Fitting a minibinder to ribosomal protein bL9

How can a small helical protein grip a surface crowded with charges of both signs? This site on the bacterial large ribosomal subunit protein bL9 mixes glutamates, lysines and arginines with nonpolar patches, and burying a charge costs energy unless a partner replaces the water around it. All structures and binding effects here are computed estimates, not measurements.

Target sequence: MKVILIKDVKSFGKAGELVNAKTGYARNFLIPNGLAKEATKENLEIWEKEQAELKRIEAENIKNAKELKETLEKLEVVIKTKTGNGDKLFGSITSQDISDALKKQHKIEIDKRKIELKENIKSLCTLTVPVRVYPEIVATVKVSIEKE

Starting binder, 63 residues: SSDLLEELRREIEELVRRRHGRPEISNAVSRFFLRIPPEDERPFRRAMFVLLRRARERREAAQ

Predicted structure:
């Protein structure tokens, strides 16, 4: 029988999902323990409206994440630093340094772990750095490491 | 992350009070999502959906 889960059920499904359960499992365990409700016509209509609203919200979030991606891709982050021999930096530029620069220069707060820098930057250069804006949405941000 | 979720809740409530629409609210969500560590993204997204639904219901109840 079809049921709508009220709570997460380990190894079976998550709260809010419409799942097919064996009738005995649903009637003797899920429903009596308040873990699910029967997918009656009335409950399905409510569930369908809630699913439509959640899809609409997610679509708006994806749209706004794509707009934020476009904003980020128009920016340049400039980090001025001291050099040693030639173009070699005395230290390195980390994801934290890029995060700090985005906040300081563009007032964009971002967790450094979303800046997907494969290895720290050790020389003067210009590169694009992947920034994860939303699940499956990645911006490429121009970063220029320049001599002070 | 529960501090960031509470901060987001307050910002959404202010946007609703100032009669901003869904695009402005979703923009705020996107900015807060950037601040969430990767390991917290799935819980945050689920909590965000509940928060946005409740905010909409409060607006409709106040009309």
């Amino acid at each position: 029988m079809k049921v709508i889960l009220i709570k997460d059920v380990k190894s079976f499904g998550k709260a809010g999902e419409l799942v097919n359960a064996k009738t005995g499992y649903a009637r003797n365990f899920l429903i009596p323990n308040g873990l699910a409700k029967e997918a009656t016509k009335e409950n399905l209509e409510i569930w369908e409206k809630e699913q439509a609203e959640l899809k609409r919200i997610e679509a708006e979030n994806i749209k706004n994440a794509k707009e934020l991606k476009e904003t980020l891709e128009k920016l340049e982050v400039v980090i001025k630093t001291k050099t040693g021999n030639g173009d070699k930096l005395f230290g390195s530029i980390t994801s934290q340094d890029i995060s700090d620069a985005l906040k300081k220069q563009h007032k964009i707060e971002i967790d450094k772990r979303k800046i997907e820098l494969k290895e720290n930057i050790k020389s003067l250069c210009t590169l694009t750095v992947p920034v994860r804006v939303y699940p499956e949405i990645v911006a490429t941000v121009k970063v220029s490491i320049e001599k002070e | 992350s529960s501090d960031l979720l509470e901060e987001l809740r307050r910002e959404i409530e202010e946007l609703v009070r100032r009669r901003h629409g869904r695009p402005e609210i979703s923009n705020a969500v996107s900015r807060f999502f950037l601040r969430i560590p990767p390991e917290d993204e799935r819980p945050f997204r689920r909590a965000m959906f509940v928060l946005l639904r409740r905010a909409r219901e409060r607006r409709e109840a106040a009309q």

Each candidate makes substitutions in the baseline, the best binder so far.

Binder Pro23, in helix 2, grazes target Asn64, while binder Glu60, in helix 3, has no steady contact. Is the P23N, E60R candidate a stronger binder?

Result: No, it is predicted to be weaker. Asn23 only brushes target Glu60 and Asn64, and the new arginine finds no partner. The contacts offer no clear explanation.

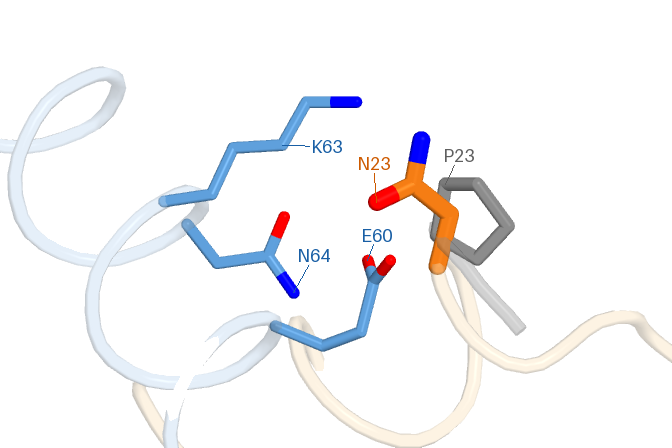
P23N near target Glu60, Lys63 and Asn64, with the old side chain gray, the new one orange and the target blue. The close-ups each come from a single predicted structure, whose polar contacts are dashed; the description keeps to bonds found in a majority of the models.

In helix 2, Ser26 rests on target Glu60 and hydrogen-bonds to Asn61, and Arg35 forms a salt bridge with target Glu109. Does S26D with R35Q gain or lose affinity?

Result: It loses a great deal of predicted affinity, and no reliable pose emerges. An acid beside target Glu60 or the missing salt bridge could each be responsible.

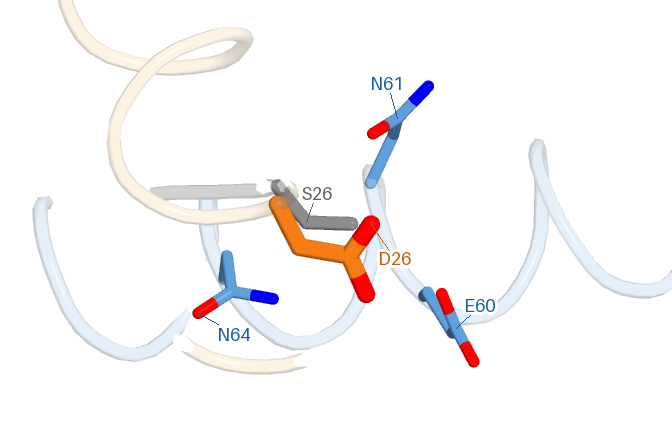
S26D, overlaid on the earlier pose, near target Glu60, Asn61 and Asn64.

Glu41, in helix 3, forms salt bridges with target Lys114 and Arg132. True or false: E41Q strengthens binding?

Result: False; modelled binding gets far weaker, and the binder cannot be placed with confidence. Glutamine has a similar size but no charge, suggesting that this basic pair needs an acid.

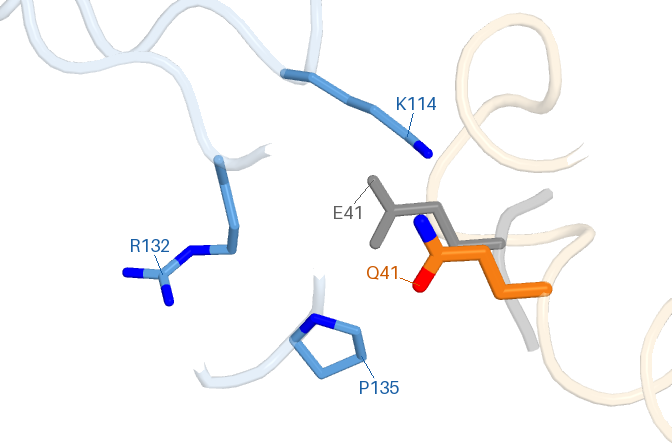
E41Q near target Lys114, Arg132 and Pro135.

Ser30, in helix 2, barely reaches target Asn61, Asn64, Ala65 and Leu68, and binder Glu60 has no steady partner. Is the S30V, E60R candidate a stronger binder?

Result: Yes, it is predicted to be stronger and becomes the baseline. Val30 sits against target Asn61 and Ala65, plausibly filling space that serine left open. Arg60 makes no steady contact, but its charge could still contribute.

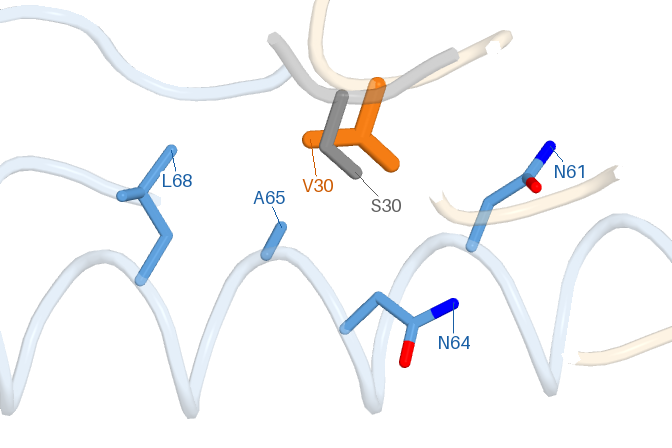
S30V among target Asn61, Asn64, Ala65 and Leu68.

Pro23 now leans on target Glu60. Leu34, also in helix 2, nestles among target Leu68, Ile110 and Val133. Does P23H with L34R gain or lose affinity?

Result: It loses predicted affinity. His23 hydrogen-bonds to target Glu60 and Arg34 to the backbone of target Glu109, but the Val133 contact disappears. A charge probably suits this nonpolar patch poorly, though His23 may share the blame.

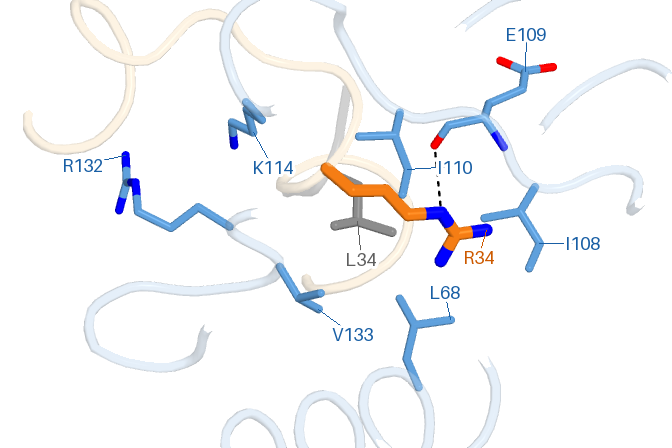
L34R near target Leu68, Glu109, Ile110 and Val133.

Arg45, in helix 3, pairs with target Glu58. True or false: R45H strengthens binding?

Result: False; computed binding weakens sharply, leaving no trustworthy pose. Histidine, shorter and mostly neutral, presumably cannot sustain the salt bridge.

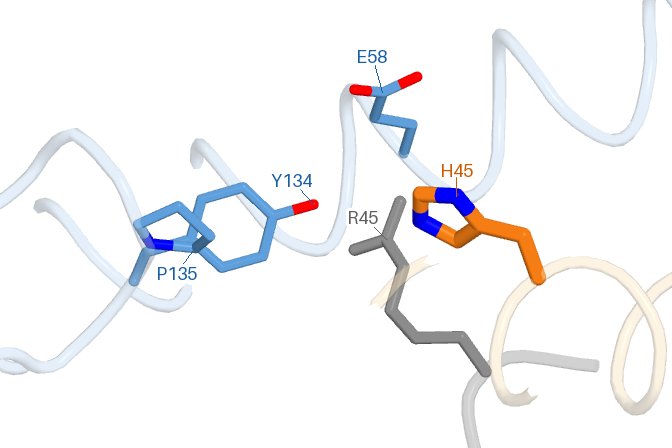
R45H near target Glu58, Tyr134 and Pro135.

In helix 2, Arg22 pairs with target Glu53 and lies against Ile57, Glu60 and the like-charged Arg56. Phe33 covers target Val133, Tyr134 and Pro135. Is the R22N, F33W candidate a stronger binder?

Result: No, it is predicted to be far weaker, with no settled pose. Tryptophan may be too bulky, but the two substitutions cannot be separated here.

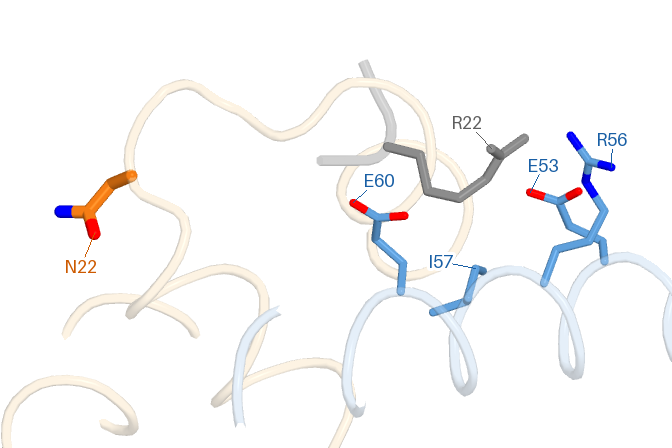
R22N, overlaid on the earlier pose, near target Glu53, Arg56, Ile57 and Glu60.

Pro38, at the start of helix 3, rests against target Arg113. Does P38Y gain or lose affinity?

Result: It loses much of its predicted affinity, and its placement is uncertain. Tyrosine may crowd the target, or the helix may need proline's rigid start.

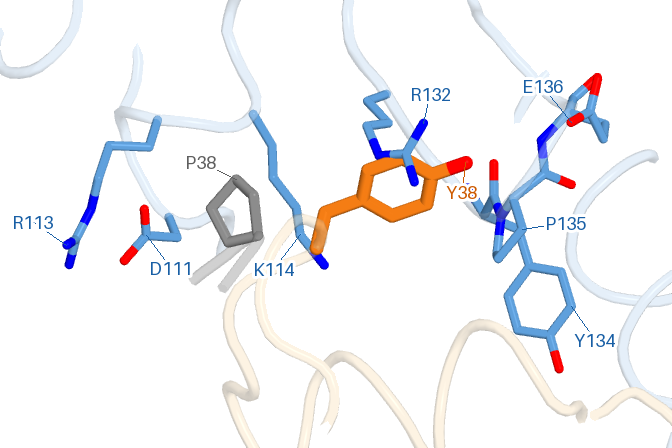
P38Y, overlaid on the earlier pose, near target Asp111, Arg113 and Lys114.

Pro23 touches target Glu60, while Ser26 hydrogen-bonds to target Asn61, Asn64 and nearby backbone. True or false: P23S with S26D strengthens binding?

Result: False; modelled binding gets weaker. Ser23 only skims target Asn64, and Asp26 gives up the hydrogen bonds and sits beside target Glu60. Both candidates with Asp26 fare poorly, consistent with repulsion, although neither tests it alone.

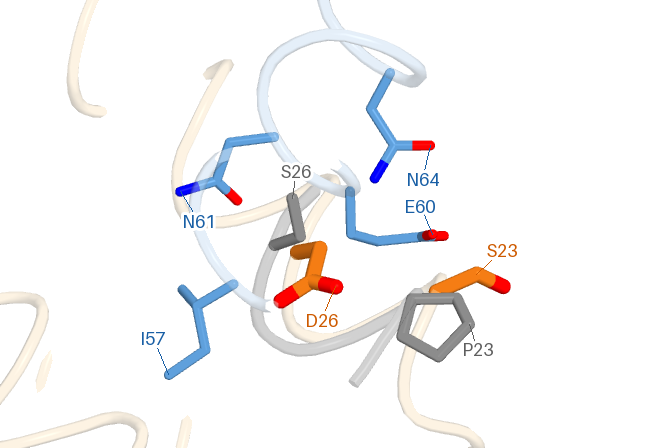
S26D and P23S near target Glu60, Asn61 and Asn64.

Pro23 lies against target Glu60, and Asn27, a turn further along helix 2, scarcely meets target Asn64. Is the P23N, N27Q candidate a stronger binder?

Result: Yes, it is predicted to be stronger, and both substitutions are kept. Asn23 makes a backbone hydrogen bond with target Glu60 and another hydrogen bond with Asn64, which the longer Gln27 also contacts. P23N appeared earlier in a weaker candidate, so any benefit may depend on its neighbors.

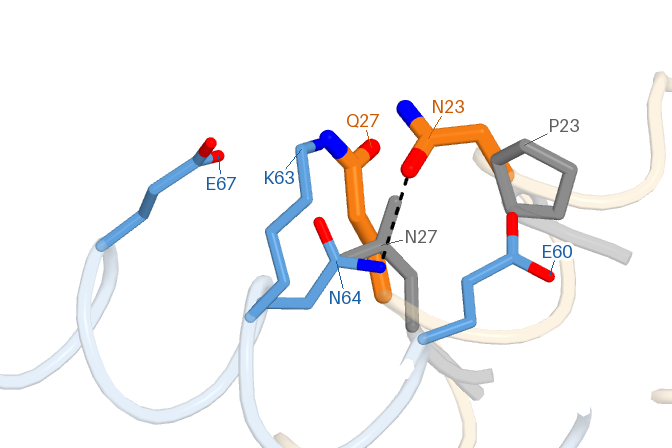
P23N and N27Q near target Glu60, Lys63, Asn64 and Glu67.

Glu41 bridges target Lys114 and Arg132, while Arg42 sits against the like-charged target Lys14. Does E41K with R42Q gain or lose affinity?

Result: It loses predicted affinity heavily, with no dependable pose. Lys41 would face two positive charges, which fits the E41Q result and could mask any relief from R42Q.

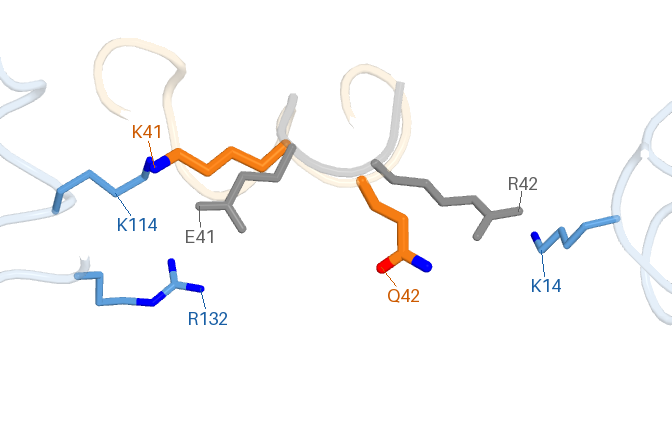
E41K and R42Q, overlaid on the earlier pose, near target Lys14, Lys114 and Arg132.

Glu41 still holds target Lys114 and Arg132. True or false: E41D strengthens binding?

Result: False; predicted binding is essentially unchanged, and the baseline keeps glutamate. Asp41 retains the bridge to target Lys114, loses Arg132 and touches Pro135. Charge appears to matter more than length here.

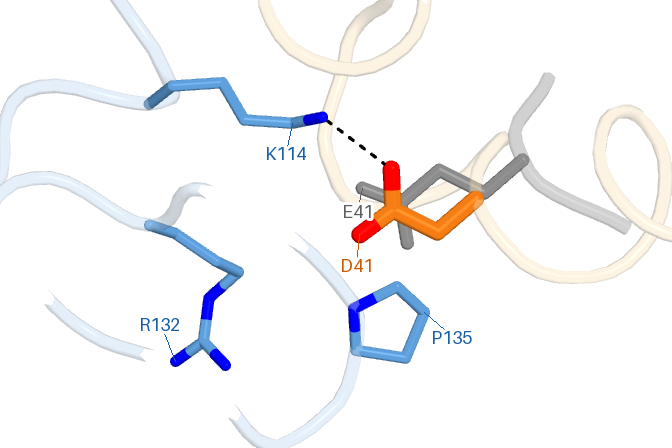
E41D beside target Lys114, Arg132 and Pro135.

Val30 contacts target Asn61, Asn64 and Ala65, and Phe33 lies on target Tyr134 and Pro135. Is the V30G, F33Y candidate a stronger binder?

Result: No, it is predicted to be much weaker. Tyr33 keeps the ring's contacts and adds others, but Gly30 has no steady contact. Glycine likely leaves a gap and loosens the helix, though tyrosine is not cleared.

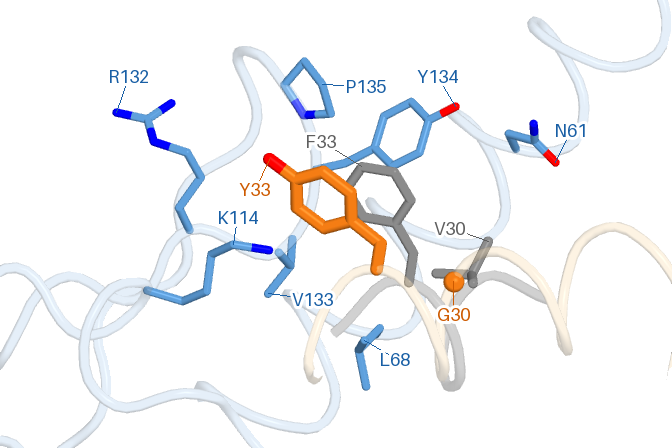
F33Y and V30G near target Asn61, Leu68, Val133, Tyr134 and Pro135.

Arg35 pairs with target Glu109, and Arg45 pairs with target Glu58 while touching Pro135. Does R35Y with R45S gain or lose affinity?

Result: It loses predicted affinity. Tyr35 and Ser45 hydrogen-bond to the same glutamates, but neutral hydroxyls seem a poor exchange for the two salt bridges.

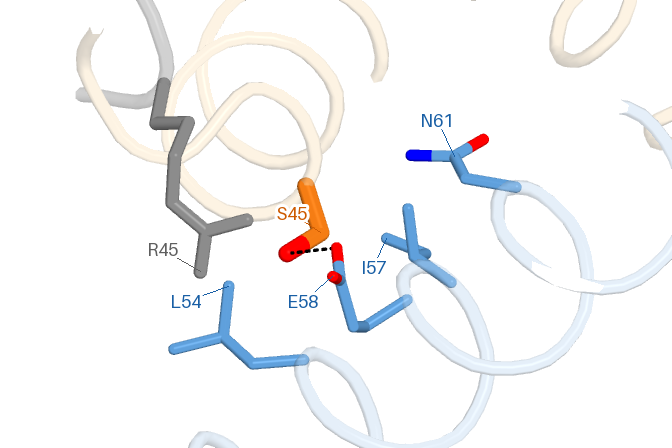
R45S, with the old binder overlaid on the new pose, near target Leu54, Ile57, Glu58 and Asn61.

Arg22 now forms a salt bridge with target Glu60. True or false: R22N strengthens binding?

Result: True, modelled binding improves, and this becomes the baseline. Asn22 hardly touches the target, but binder Arg60 gains a salt bridge to target Glu53, perhaps because fewer arginines compete for the acids. This casts suspicion on F33W in the earlier pairing, although the baseline has since changed.

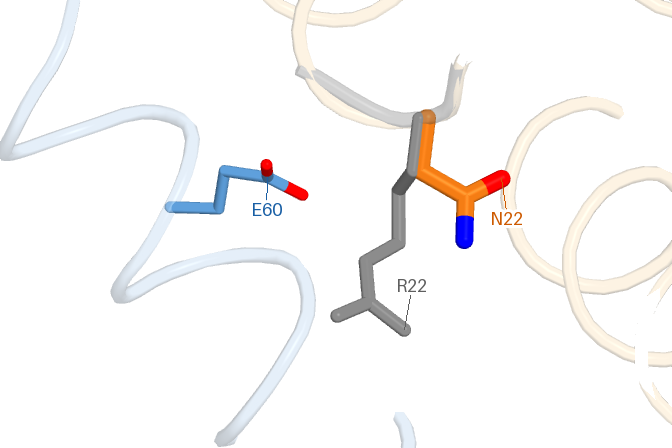
R22N near target Glu60.

Val16, in helix 1, has no steady target contact. Binder Arg56, in helix 3, bridges target Glu53 and Glu60 and touches Ile57. Is the V16I, R56V candidate a stronger binder?

Result: No, it is predicted to be weaker. Ile16 stays clear of the target, and Val56 meets target Glu50 and Glu53 without balancing their charge. The lost salt bridges are the likelier cause.

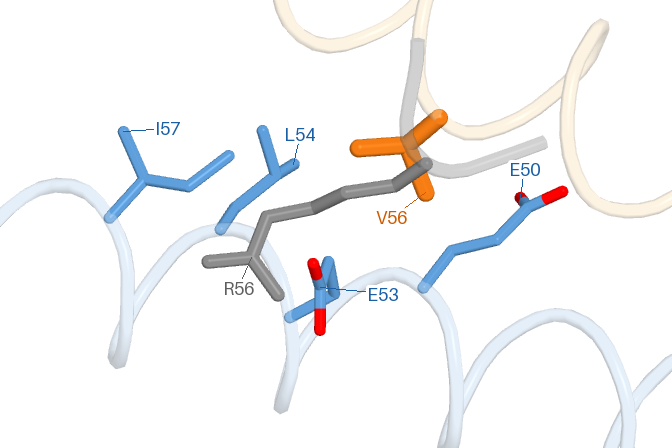
R56V, with the old binder overlaid on the new pose, near target Glu50, Glu53, Leu54 and Ile57.

Ile36, in the loop between helices 2 and 3, makes a backbone hydrogen bond to target Lys114. Arg46, in helix 3, pairs with target Asp8. Does I36L with R46D gain or lose affinity?

Result: It loses predicted affinity. Leu36 keeps the backbone bond, while Asp46 has no partner. The charge reversal probably hurts, though leucine could also alter the loop.

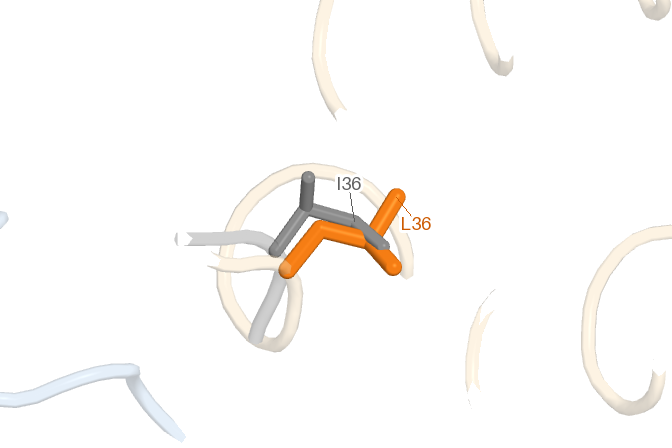
I36L, with no target residue close enough to be drawn.

Leu34 contacts target Leu68, Ile110 and Val133, and the Ile36 backbone bonds to target Lys114. True or false: L34V with I36L strengthens binding?

Result: False; computed binding gets far weaker. The backbone bonds at both positions survive, but Val34 no longer reaches target Leu68. Valine may underfill the patch, though I36L, present in two weaker candidates, may contribute.

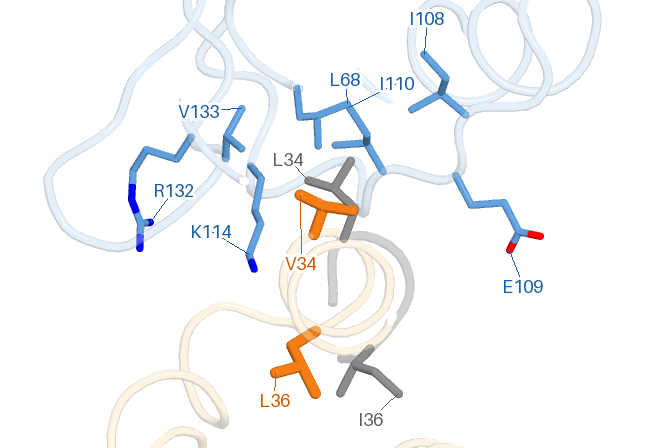
L34V and I36L near target Leu68, Ile110, Lys114 and Val133.

The best design carries R22N, P23N, N27Q, S30V and E60R, and is predicted to bind far better than the start, with a confidently modelled interface.

Final sequence: SSDLLEELRREIEELVRRRHGNNEISQAVVRFFLRIPPEDERPFRRAMFVLLRRARERRRAAQ

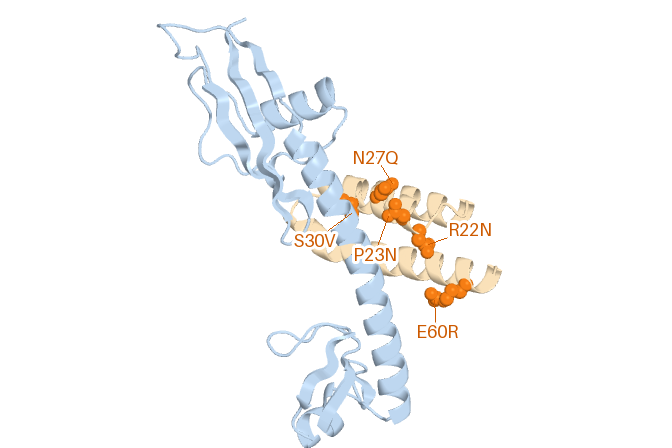
The final complex, with the target pale blue, the binder pale orange and the changed side chains as orange spheres.

What does this target want from a binder? The predictions favor a nonpolar center: valine at binder position 30, phenylalanine at 33 against target Val133 to Pro135, and leucine at 34 spanning target Leu68, Ile110 and Val133. Beside it, they favor neutral polar residues at binder positions 23, 26 and 27, facing target Glu60, Asn61 and Asn64, with asparagine over arginine at 22.

Single substitutions give the firmest support to an acid at binder position 41 facing target Lys114, arginine at 45 facing target Glu58, and proline at 38. Paired substitutions suggest keeping arginines at 35, 46 and 56 for the target's acids. The predictions disfavor removing the negative charge at 41 or placing a bulky ring at 38 and, less certainly, an acid at 26, glycine at 30, tryptophan at 33, and a charged or shorter side chain at 34.